# Editing a minibinder against ribosomal protein S30

The target is 30S ribosomal protein S30 from Nonlabens.

Target sequence: MEVVFNYQHVTGSTELEAYTKEKLQTIFDRYDWVTRADVFFRLENTSSRETGMIANIRLSAPGPRLFAEESHDTFKESVAKAVDQLKTQCEKRKASLIDHA

Starting binder: DLLEEVYYIAGEIVKRNPDFPKKAIKYLRENYGEFFSPFFLVYDPDLDKVYYIIWRISRRDPKALREVKDYLLRELREVLQ

This is the structural model for those sequences.
């Protein structure tokens, strides 16, 4: 299993990467047909008083990639929420793979 | 699941017409342009852009996803002729 990090004008940290890999491991453990995750971190640049910390995660799997994007007050929260979305999508993809096999 | 059905249909079209992603991007831009993200799609192959935009539609507007399915079914019929 491979996890690749991309930082778009944001400084990464070993702690953030370790947290992200831990959350993604819950997907890799349950869905062994997921082969790779590409994780993008960026700041949402808005005119509002609030700046979101965006985590965008793509999973490589049979068929189209699975996507999630979340913007919250911390990158860790955004990762956790994105992983929750991806778990839901992985369940749906699992059902689809069975139906078309 | 409607999203998975739409993805499957798009994949079947691309197997028969590798240029279809460019046509699909034009359709999606013309009819669902608000779902495009310029910061994410710059580096993706055209088919990944199609899948990503469809995913964004599915998150915001399930009715629009049915319209996209209808479009894809029309395109599939054309490539099967």
């Amino acid at each position: 299993m491979e996890v690749v990090f991309n930082y778009q004008h944001v400084t990464g940290s070993t702690e953030l990467e370790a947290y992200t890999k831990e959350k993604l491991q819950t997907i890799f453990d349950r869905y062994d047909w997921v082969t790779r995750a590409d994780v993008f971190f960026r700041l949402e640049n808005t005119s509002s008083r609030e700046t979101g910390m965006i985590a965008n995660i793509r999973l490589s799997a049979p068929g189209p990639r699975l996507f999630a994007e979340e913007s919250h007050d911390t990158f860790k929260e955004s990762v956790a929420k994105a992983v929750d979305q991806l778990k839901t999508q992985c369940e749906k993809r699992k059902a689809s793979l069975i139906d078309h096999a | 699941d409607l999203l998975e059905e739409v993805y499957y249909i798009a994949g079947e079209i691309v197997k028969r017409n590798p240029d279809f992603p460019k046509k699909a991007i034009k359709y999606l831009r013309e009819n669902y342009g608000e779902f495009f993200s310029p910061f994410f799609l710059v580096y993706d192959p055209d088919l990944d852009k199609v899948y990503y935009i469809i995913w964004r539609i599915s998150r915001r507007d399930p009715k629009a996803l049915r319209e996209v399915k209808d479009y894809l079914l029309r395109e599939l019929r054309e490539v099967l002729q």

Every structure and binding outcome here comes from computation, and none has been measured.

## E4T and D44L

The starting binder is the first template, the best design so far. Its E4, in helix 1, lies against target R93 and S96 and forms a salt bridge with R93, while its loop residue D44 pairs with target R58. Is a candidate with E4T and D44L predicted to bind better or worse?

Worse. No reliable bound arrangement emerges. Removing two acidic partners of target arginines is a likely cause, though their separate effects are unknown.

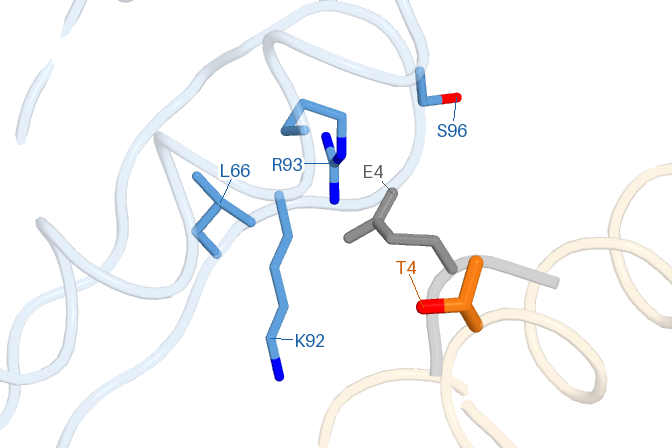
E4T, with the old side chain gray, the new one orange, and target L66, K92, R93 and S96 blue. Throughout, dashed lines are the polar contacts of just the one model drawn; only those that persist from model to model count as bonds in the text.

## F40W

Binder F40, in helix 3, rests on the target's own F40 and N56. Would F40W make modelled binding stronger or weaker?

Neither; it is comparable, and the template stays. The tryptophan leaves those partners and only grazes target R58, suggesting that the original packing here contributes little.

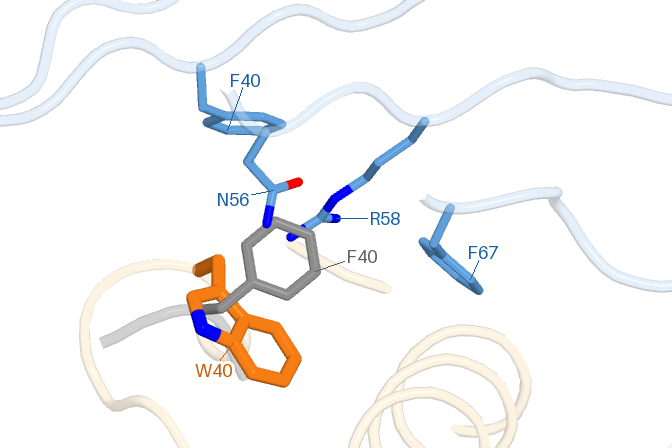
Binder edit F40W beside target F40, N56, R58 and F67.

## Y7F and R59K

Binder Y7, in helix 1, packs against target P64, and R59, in helix 4, brushes target E70 and Q85. With Y7F and R59K, is the candidate expected to bind more or less avidly?

Less avidly, with no dependable placement on the target. The tyrosine's hydroxyl or the arginine's broad charged tip may matter, but both disappear together.

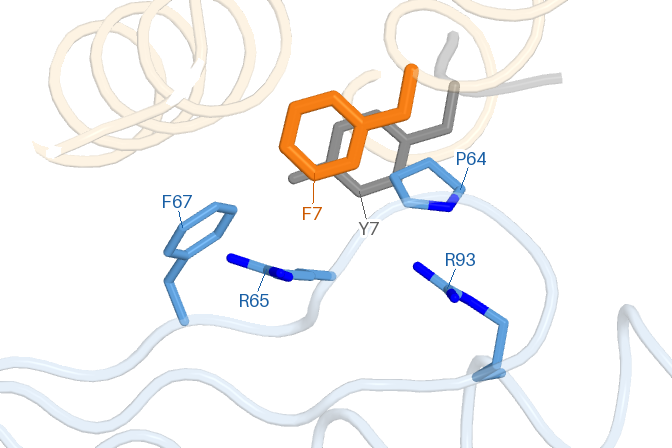
Y7F with target P64, R65, F67 and R93.

## E4D

Binder E4 contacts target R93 and S96. E4D keeps its charge but shortens it by one carbon. Is this a predicted improvement?

No, a step backward, and the binder's position becomes uncertain. Charge alone appears insufficient: glutamate's extra length probably lets it lie against R93 as well as pair with it.

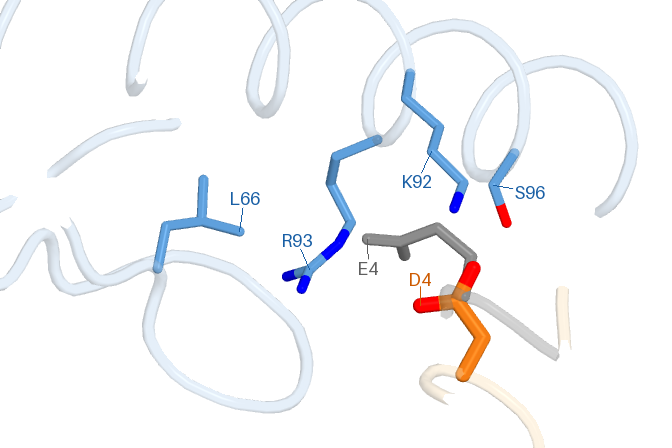
E4D with target L66, K92, R93 and S96.

## E4D and W55H

Binder W55, in helix 4, covers target F67, A68 and E69 and hydrogen bonds to the F67 backbone. Does W55H, combined with E4D beside target R93, give a stronger predicted binder?

No, a weaker one, without a trustworthy bound structure. Histidine offers less packing surface, but E4D is already harmful alone, so the effect of W55H is unresolved.

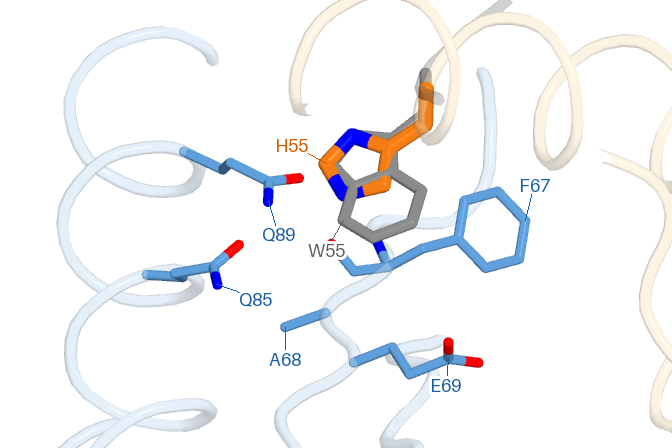
W55H with target F67, A68, E69, Q85 and Q89.

## Y7L and F39L

Binder Y7 sits on target P64, while F39, in helix 3, only skims target Q8 and R42. Do Y7L and F39L make computed binding better or worse?

Neither; it is about the same, and the edits are not kept. L7 still meets P64, and L39 settles against target R42 and N56. Binder Y43 gains packing with target F40 and R58 and a hydrogen bond to N56, while binder D44 loses its bridge to R58. These changes may cancel out.

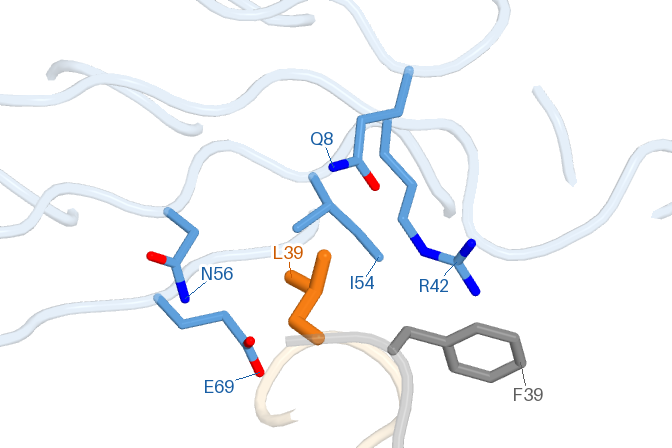
F39L with target Q8, R42, I54, N56 and E69.

## D44E and P45N

In a binder loop, D44 pairs with target R58, and P45 has no lasting target contact. Would D44E with P45N be predicted to bind more strongly or more weakly?

More strongly, and this candidate becomes the template. E44 keeps the salt bridge, and N45 lightly touches target R65. Binder V42 now meets target F40, while binder Y43 lies against target R58 and hydrogen bonds to N56. A longer acid or release from proline's rigidity may let these neighbours settle in.

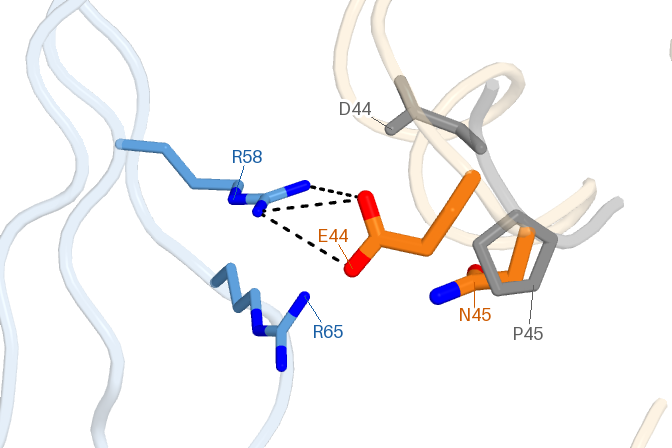
D44E and P45N with target R58 and R65.

## N45D

The template's loop residue N45 just reaches target R65. With the negative charge of N45D, is binding expected to be more or less avid?

About equally avid, so N45 stays. D45 does form a salt bridge with R65. In a loop, that attraction may only repay the cost of taking water away from the charges.

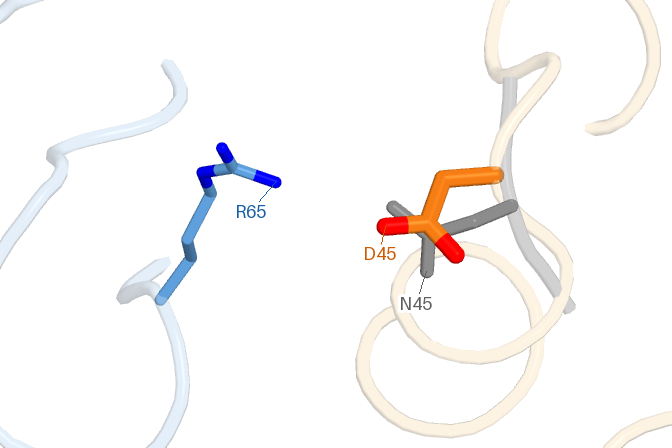
N45D with target R65.

## E44A

Binder E44 pairs with target R58, and E44A trims it to a methyl group. Is that a predicted improvement on the template?

No, a setback. Alanine makes no steady target contact, and binder D48 loses its packing against target F67. The acid probably helps position this stretch of the binder as well as balancing R58.

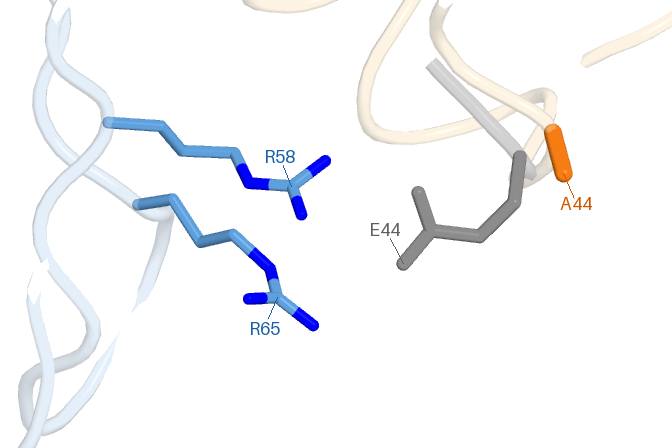
E44A with target R58 and R65.

## Y7M and F39Y

Binder Y7 touches target P64, and in this template F39 nestles among target F40, R42, I54 and N56. Is the candidate with Y7M and F39Y a stronger binder in the model?

No, weaker. M7 retains the P64 contact, but Y39 packs only against R42. The added hydroxyl may fit this patch poorly, although methionine could share the blame.

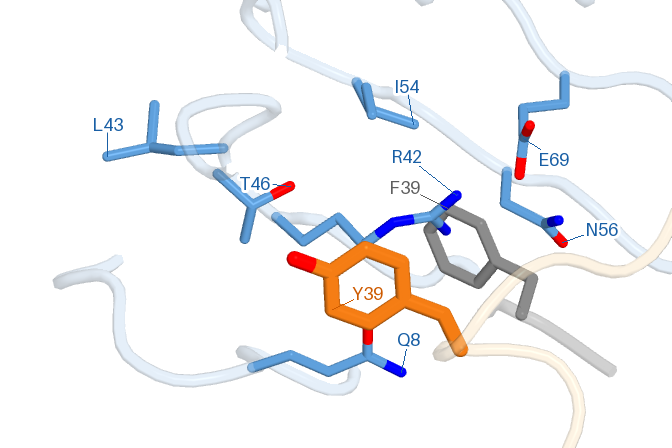
F39Y with target residues including Q8, R42, I54 and N56.

## Y7R

Binder Y7 leans on target P64, near the positively charged R93. Is Y7R predicted to bind better or worse?

Better, and R7 joins the template. It preserves the P64 packing and adds a hydrogen bond to target Q89. Arginine's long stem and polar tip can do both jobs, apparently outweighing the repulsion from nearby R93.

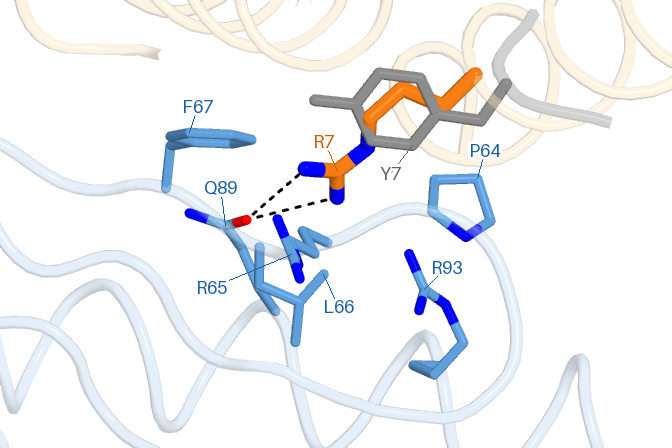
Y7R with target residues including P64, Q89 and R93.

## V42T and Y43Q

Binder V42, in helix 3, contacts target Q8 and F40. The adjoining loop residue Y43 lies against target F40, R58 and F67 and hydrogen bonds to N56. Would V42T and Y43Q strengthen or weaken predicted binding?

They weaken it greatly. T42 still meets target F40, and both its backbone and Q43 hydrogen bond to target R58. Binder P38 gains contact with target R42, and E44 with target R65. However, binder D48 loses target R58 and F67, and Y52 no longer packs against target E69. The new polar bonds seem a poor exchange for hydrophobic coverage.

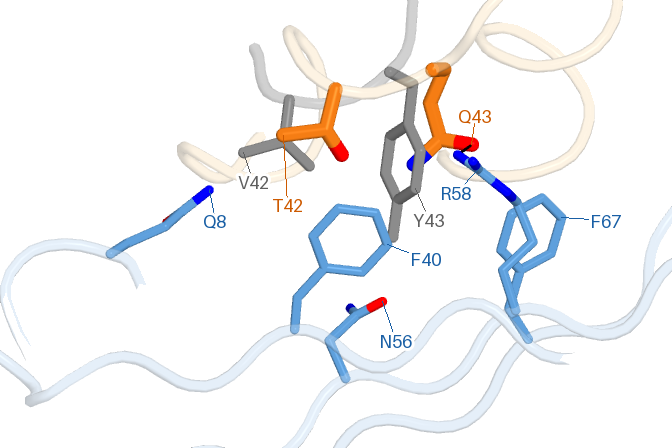
V42T and Y43Q with target Q8, F40, N56, R58 and F67.

## Y43L and W55F

Binder Y43 and W55 both rest on target F67, and they hydrogen bond to target N56 and the F67 backbone, respectively. With Y43L and W55F, is modelled binding more or less avid?

More avid, and both edits carry forward. L43 packs only against F67, while F55 still covers F67, A68 and E69; both hydrogen bonds vanish. Binder F39 trades target R42 and I54 for F67, binder R60 gains a salt bridge to E69, and binder R59 loses a hydrogen bond to target Q85. Smaller nonpolar side chains may fit more snugly around F67, though neither edit can be credited alone.

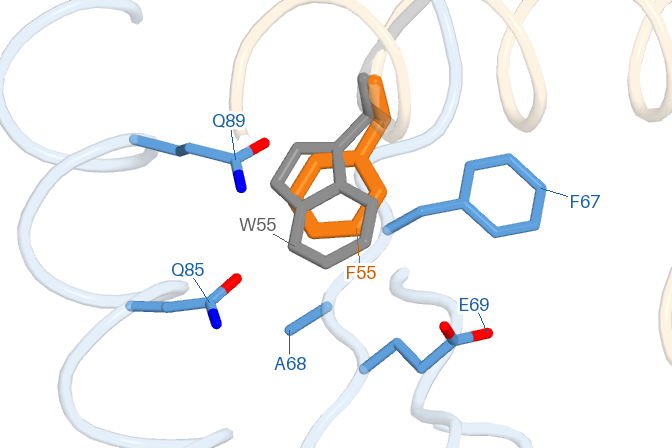
W55F with target F67, A68, E69, Q85 and Q89.

## E4D and R7Y

In helix 1, binder E4 packs and pairs with target R93, and R7 engages target P64 and Q89. Is a candidate with E4D and R7Y a predicted improvement?

No, a large step backward. D4 keeps the salt bridge but loses the packing, and Y7 touches P64 without bonding to Q89. Both losses plausibly contribute, in line with the earlier single edits at these positions.

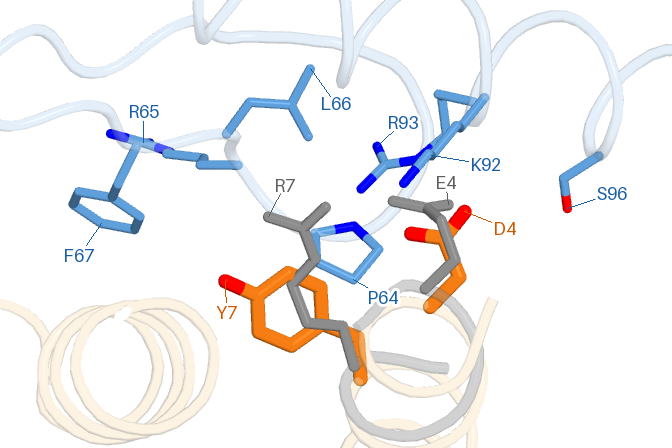
R7Y and E4D with target residues including P64, K92, R93 and S96.

## D1E and F39L

D1, at the binder's tip, lies against target K92 in a salt bridge. Binder F39 now contacts target F40, N56 and F67. Do D1E and F39L yield stronger computed binding?

No, far weaker, and no convincing bound arrangement remains to explain why. Leucine at 39 is tolerated alongside Y7L in the starting design, where the phenylalanine makes little contact. The ring may matter more in this template, or D1E may be responsible.

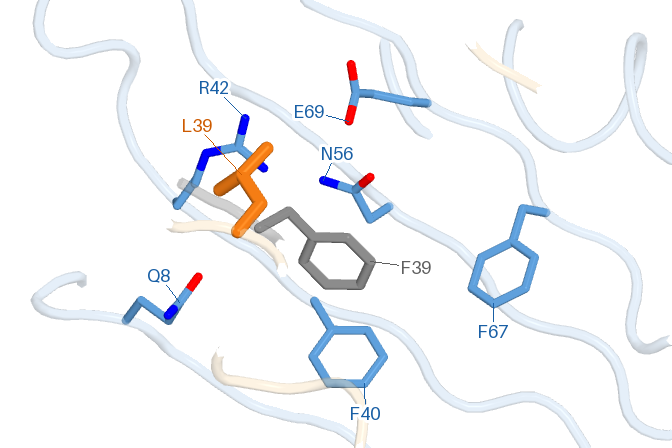
F39L, overlaid on the earlier design's pose, with target Q8, F40, R42, N56, F67 and E69.

## L47E

Binder L47, in helix 4, has no persistent contact with the target. Should L47E be expected to bind better or worse?

Far better, and the candidate becomes the template. E47 has no steady partner either, and the only new contact is between binder E4 and target S96, which hardly explains so large a gain. Longer-range attraction to target R58 and R65 is one possibility; another is that glutamate suits an exposed site better than leucine.

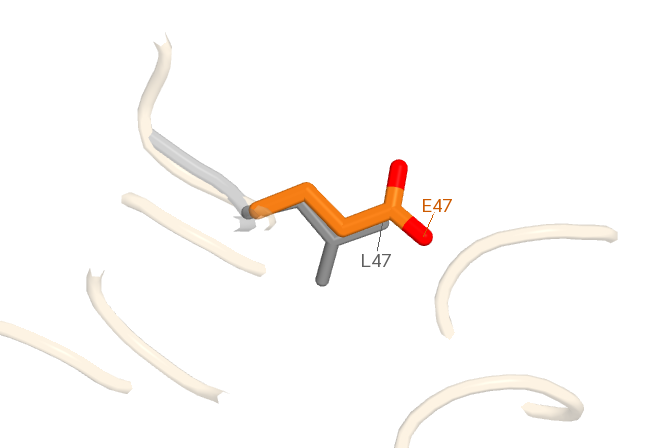
L47E, with no target residue close enough to be drawn.

## Y8L and F39Q

Binder Y8, in helix 1, rests against target H100, and F39 against target F40, N56 and F67. Would Y8L with F39Q make a stronger or weaker predicted binder?

Much weaker. L8 leaves H100 and only brushes target P64, R93 and S96. Q39 keeps F40 and N56 and hydrogen bonds to target R42, but loses F67. Binder E4 also slips off S96, and binder R56 approaches the similarly charged R42. Losing either aromatic ring could account for the drop.

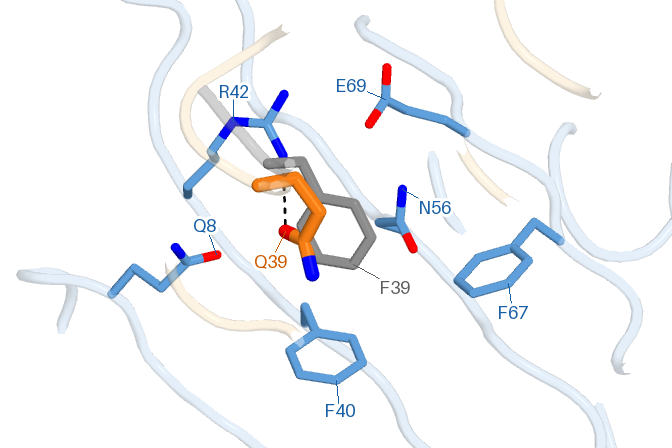
F39Q with target Q8, F40, R42, N56, F67 and E69.

## The final design: Y7R, Y43L, D44E, P45N, L47E and W55F

The best design overall is the L47E candidate, which is predicted to bind far better than the start and has a confidently modelled interface.

Final sequence: DLLEEVRYIAGEIVKRNPDFPKKAIKYLRENYGEFFSPFFLVLENDEDKVYYIIFRISRRDPKALREVKDYLLRELREVLQ

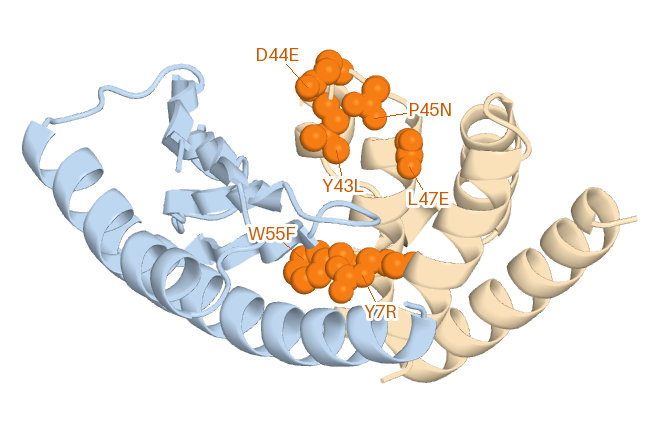
The final complex, with the target pale blue, the binder pale orange and the side chains changed from the start as orange spheres.

## What does this target want from a binder?

The predictions favor a hydrophobic cluster around target F67, built from binder F39, L43, Y51, Y52 and F55, with F39 and V42 also covering target F40. Leucine at 43 and phenylalanine at 55 do well together despite giving up hydrogen bonds.

Around that cluster, they favor complementary charges. Binder D48 pairs with target R58 and R65, while binder R56, R59 and R60 meet target E69 and E70. Glutamate is preferred over alanine at binder position 44 and over leucine at 47, although neither is among the final design's main contacts. Helix 1 does best with glutamate at 4 for target R93 and arginine at 7 for target P64 and Q89, and it retains Y8 against target H100.

The predictions discourage shortening binder E4 or stripping the acid from position 44. Less certainly, because the edits come in pairs, they also discourage more polar replacements at 39, 42 and 43, where new hydrogen bonds do not appear to repay lost packing.